# Minibinder mutants against a Panacea domain-containing protein

Target, a Panacea domain-containing protein from Bacillales: MMTTHQTTEALFDVNTIARYLYSLKPNISPLKLQKSLYFLFAFHGAVYRNKEEEGVFEGSSGATTRYLFDAEIQAWKYGPVIPEVYFAQRDGEYEDKDKIKAAIDEVSVNDEVKEFINEMFEQIDGVTDFKLVDRSHRDDAWQRAYAVEQSTEMDKEAIIQEYIEKYV

Starting binder, 67 residues: MFEVTLEIFLEVFWFYLIFKYPNIDPKYEKDIDKIAEEAYEESKDDSEEEMLKVLKEYVDKTYEKFK

The site spans the target's helical residues Pro30, Leu31, Tyr86, Arg90 and Asp129 to His137, along with loop residues including Lys77, Tyr78 and Thr128. The binder meets it mainly through helices 1 and 3. All structures here, and all effects of mutations on binding, are computed rather than measured. Each mutant is built on and compared with the working design, the best so far.

## Phe9Leu, Phe15Met and Tyr16His

For this triple mutant, binding probably deteriorates sharply. In helix 1, Leu9 still touches target Phe130, and His16 keeps the hydrogen bond to target Asp129 but leaves Pro30 and Leu31. Phe15 packs against target Pro30, Leu31, Gln34, Tyr78 and Tyr86, whereas Met15 reaches only Leu31. Lost ring packing is a plausible cause, though the mutations are not separated here.

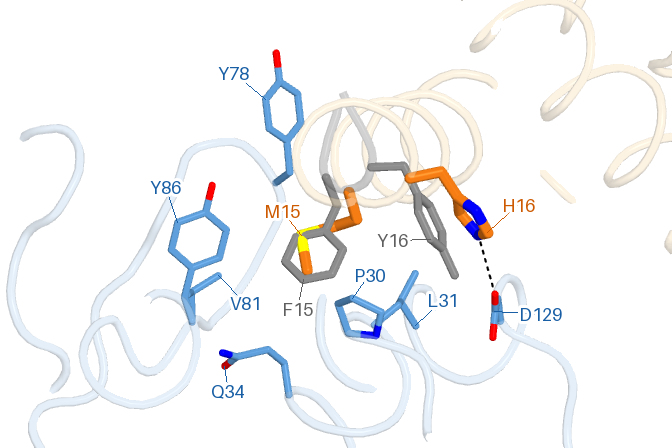
Phe15Met and Tyr16His near target Pro30, Leu31, Tyr78 and Asp129, with old side chains gray, new ones orange and target residues blue. Dashes in these pictures mark polar contacts in a single prediction; only those that persist from model to model count as bonds in the text.

## Glu11Trp

Mutant Glu11Trp, assessed against the target, shows a large loss in predicted affinity. Glu11, in helix 1, lies against target Tyr78 and Val133 and hydrogen-bonds to His137. The mutant cannot be placed reliably, so its contacts are unknown; the bulky indole may not fit this partly polar spot.

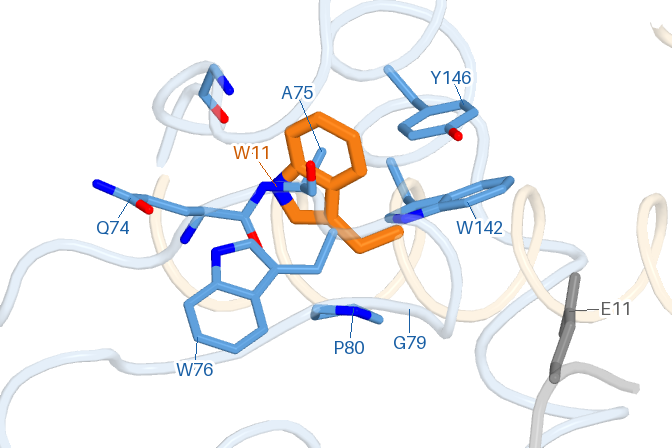
Glu11Trp, laid onto the earlier design's pose, with target Gln74, Trp76, Trp142 and Tyr146.

## Glu48Trp

What Glu48Trp does to modelled binding is weaken it. Glu48, in helix 3, hydrogen-bonds to target Thr128, touches Phe130 and forms a salt bridge with Lys131. Trp48 only rests on Thr128, suggesting that a large ring suits this polar edge poorly.

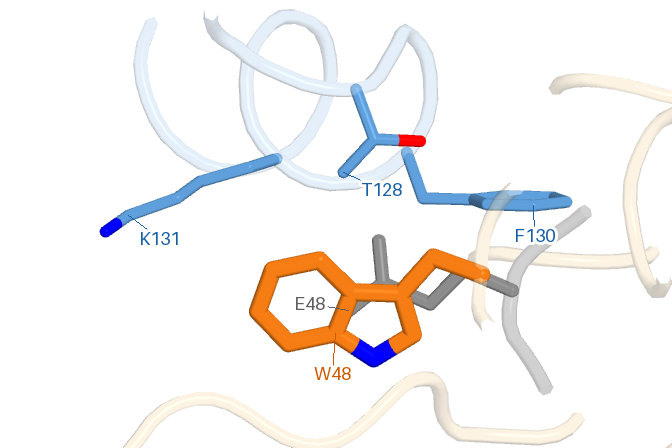
Glu48Trp with target Thr128, Phe130 and Lys131.

## Phe19Met

With Phe19Met, binding probably suffers badly. Phe19, in helix 1, packs against target Pro30, Tyr86, Gln89 and Arg90. Met19 keeps Pro30 and the backbone hydrogen bond to Tyr86, but trades Gln89 and Arg90 for Trp76 and Val81. A flexible chain seems a poor substitute for a flat ring here.

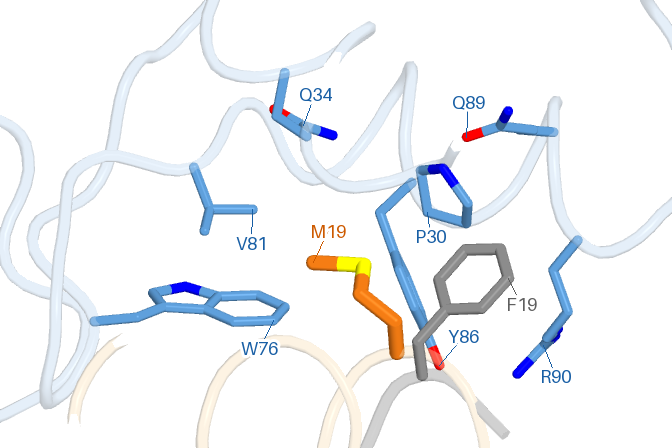
Phe19Met with target Pro30, Trp76, Val81, Tyr86, Gln89 and Arg90.

## Val12Met

Val12Met brings a steep drop in predicted affinity. Val12, in helix 1, sits among the target's hydrophobic Leu31, Phe130 and Val133. Met12 exchanges Val133 for Asp129, and binder Leu52 loses touch with Phe130. The longer side chain may push the surfaces out of register.

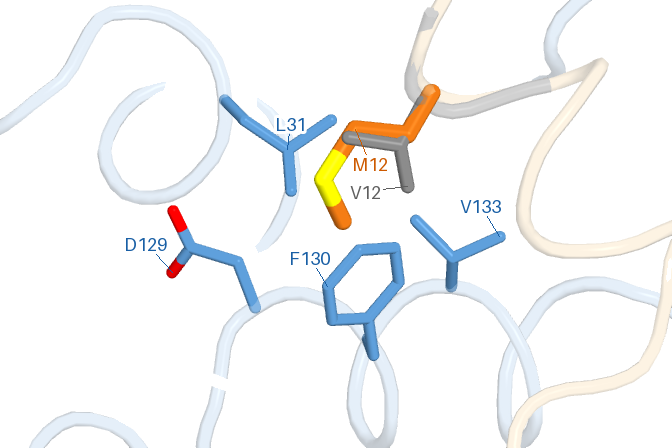
Val12Met with target Leu31, Asp129, Phe130 and Val133.

## Val12Leu

The computed effect of Val12Leu is to weaken binding, though less than methionine does. Leu12 keeps all of valine's partners and adds target Asp129, so lost contacts are not the explanation. Both larger residues reach that charged residue, which suggests a space sized for valine.

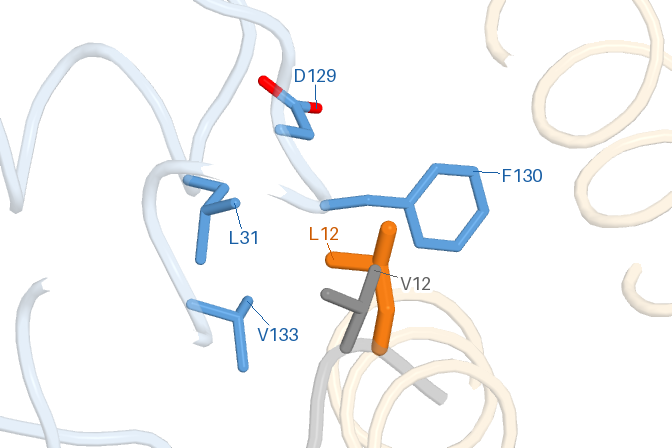
Val12Leu with target Leu31, Asp129, Phe130 and Val133.

## Phe19Leu, Glu48Arg and Leu52Ile

For this mutant, binding is likely to fall steeply. It removes the ring beside target Tyr86, reverses the charge facing Lys131 and alters a helix 3 residue that packs on Phe130. No dependable pose emerges, and the loss cannot be assigned to one mutation.

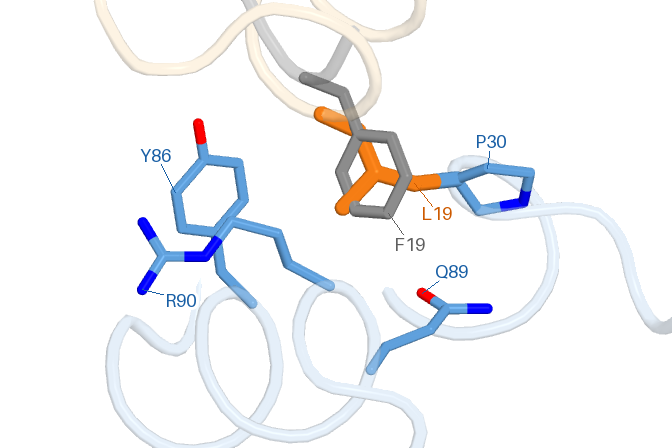
Phe19Leu with target Pro30, Tyr86, Gln89 and Arg90.

## Phe19Tyr

Phe19Tyr gives about the same predicted affinity and is not kept. Tyr19 loses target Gln89 but retains Pro30, Tyr86, Arg90 and the backbone hydrogen bond. Set beside the methionine result, this points to the aromatic ring as the useful feature.

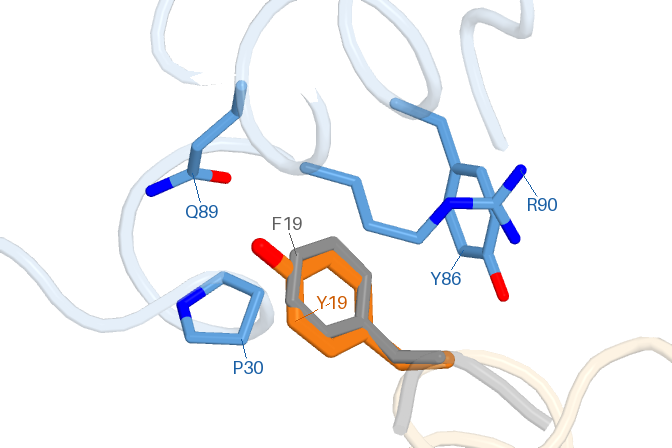
Phe19Tyr with target Pro30, Tyr86, Gln89 and Arg90.

## Asp31Glu

What Asp31Glu does to modelled binding is strengthen it, and the mutation enters the working design. Neither residue at this helix 2 position makes lasting contact with the target, so contacts do not explain the gain. Glutamate generally favors helices more than aspartate and may steady the binder's fold.

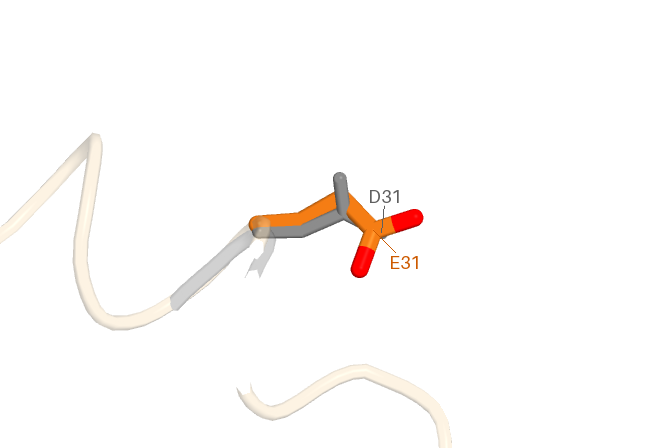
Asp31Glu, with the old binder laid onto the new pose and no target residue near enough to draw.

## Glu48His

For the Glu48His mutant, binding probably stays much the same, and Glu48 remains. His48 touches target Thr128 but gives up both the hydrogen bond to it and the salt bridge with Lys131. Those interactions therefore look dispensable.

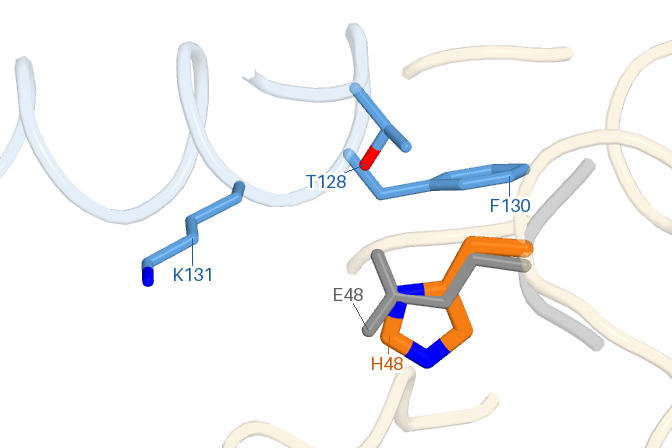
Glu48His with target Thr128, Phe130 and Lys131.

## Glu48Arg

Glu48Arg on its own shows a large loss in predicted affinity. Like histidine, Arg48 keeps only the packing on target Thr128, so the contacts do not distinguish them. A long, positively charged side chain may be repelled by target Lys131.

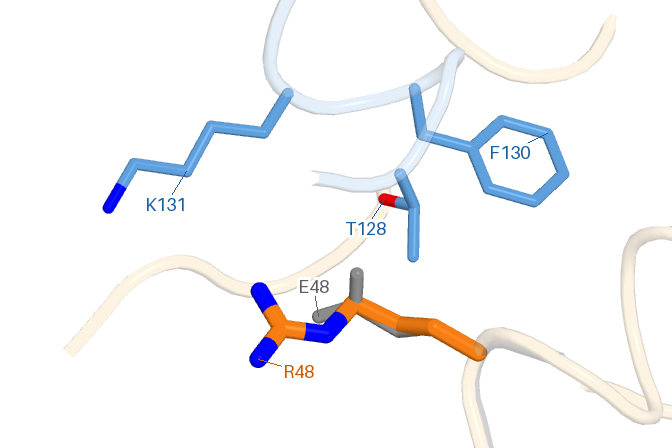
Glu48Arg with target Thr128, Phe130 and Lys131.

## Phe2Tyr, Phe9Ile and Tyr16Leu

Together these mutations are predicted to weaken binding greatly. In the working design, loop residue Phe2 lies against target Phe130, Lys131 and Asp134, and Phe9 also meets Phe130. Tyr16 touches target Pro30 and hydrogen-bonds to Ser29 and Asp129, which leucine's side chain cannot do. The mutant's pose is too uncertain to show which change matters.

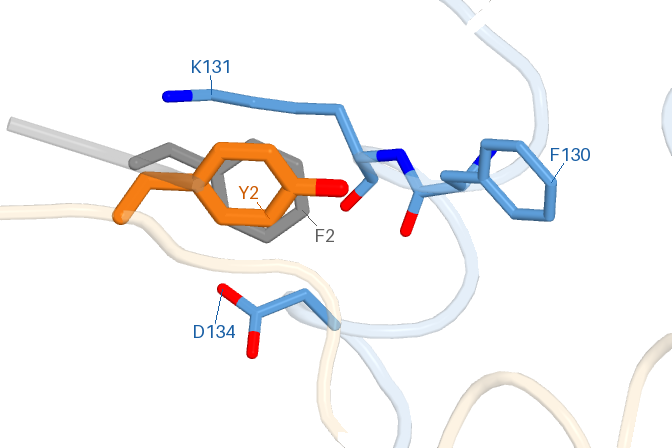
Phe2Tyr with target Phe130, Lys131 and Asp134.

## Phe9Leu

With Phe9Leu alone, binding probably persists about unchanged, and Phe9 stays. Leucine packs on target Phe130 as phenylalanine does, so a ring seems unnecessary here. The first triple mutant's loss thus more likely involves Phe15Met, Tyr16His or both.

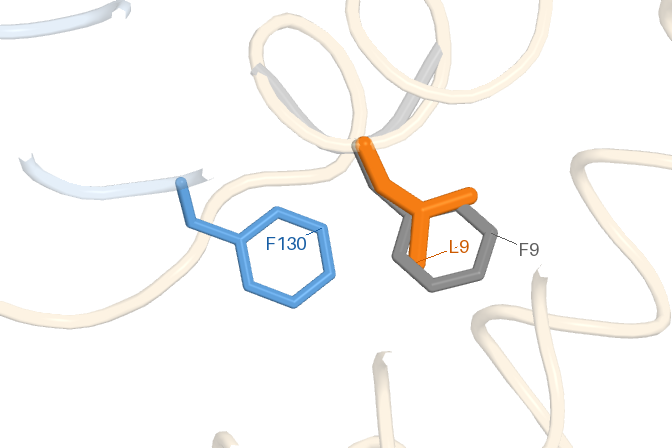
Phe9Leu with target Phe130.

## Ile18Lys

Ile18Lys yields a gain in predicted affinity and joins Asp31Glu in the working design. Old and new residues alike only graze target Tyr86 and Arg90 from helix 1, leaving the gain unexplained by contacts. Lysine may suit a position that is probably exposed to solvent.

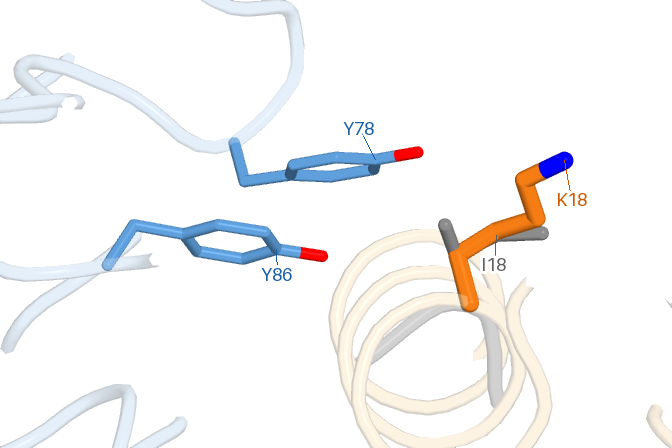
Ile18Lys with target Tyr78 and Tyr86.

## Glu48Gln

The modelled effect of Glu48Gln is to leave binding roughly as it is, so Glu48 is retained. Gln48 keeps the hydrogen bond and packing with target Thr128 but loses Lys131. As with histidine, a moderately sized polar residue appears to suffice without a negative charge.

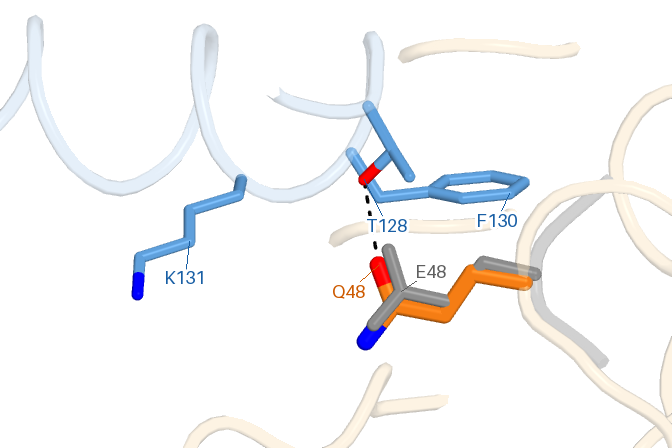
Glu48Gln with target Thr128, Phe130 and Lys131.

## Trp14Glu, Tyr16Gln and Met51Gln

For this triple mutant, binding probably improves, and all three mutations are carried forward. In helix 1, Trp14 simply packs on target Tyr78; Glu14 keeps that contact, adds a hydrogen bond to it and forms a salt bridge with Lys77. Gln16 retains target Pro30 but loses Leu31 and the hydrogen bonds to Ser29 and Asp129. In helix 3, Gln51 touches target Phe130 as methionine does.

Elsewhere, binder Phe15 gains target Trp76, and binder Leu52 gains Asp129. The new polar pairing could account for the improvement, but no mutant isolates it.

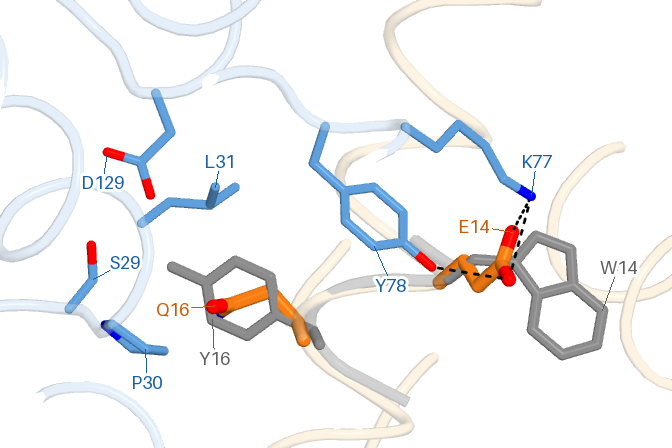
Tyr16Gln and Trp14Glu with target Ser29, Pro30, Leu31, Lys77, Tyr78 and Asp129.

## What the target wants from a binder

The best design overall carries Trp14Glu, Tyr16Gln, Ile18Lys, Asp31Glu and Met51Gln. It is predicted to bind far better than the starting binder, with a confidently modelled interface.

Final sequence: MFEVTLEIFLEVFEFQLKFKYPNIDPKYEKEIDKIAEEAYEESKDDSEEEQLKVLKEYVDKTYEKFK

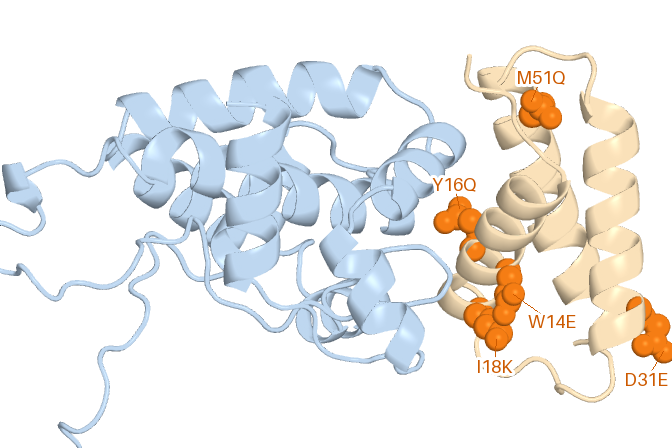
The final complex, with the target pale blue, the binder pale orange and side chains that differ from the start as orange spheres.

The predictions favor covering two largely hydrophobic patches. Target Phe130 is surrounded by binder Phe2, Val4, Ile8, Phe9, Val12, Gln51, Leu52 and Leu55. Position 12 does best with compact valine, while position 9 accepts phenylalanine or leucine. The patch around target Pro30 and Tyr86 takes an aromatic ring at binder position 19 and probably at 15, although Phe15 is never changed alone.

At the edges, the predictions favor polar residues: glutamate, glutamine or histidine at 48, lysine at 18 and, away from the target, glutamate at 31. Glu14 facing target Lys77 and Tyr78 is supported only in combination with Gln16 and Gln51. The models argue against tryptophan at 11 or 48, arginine at 48, methionine at 19, and enlarging Val12 to leucine or methionine.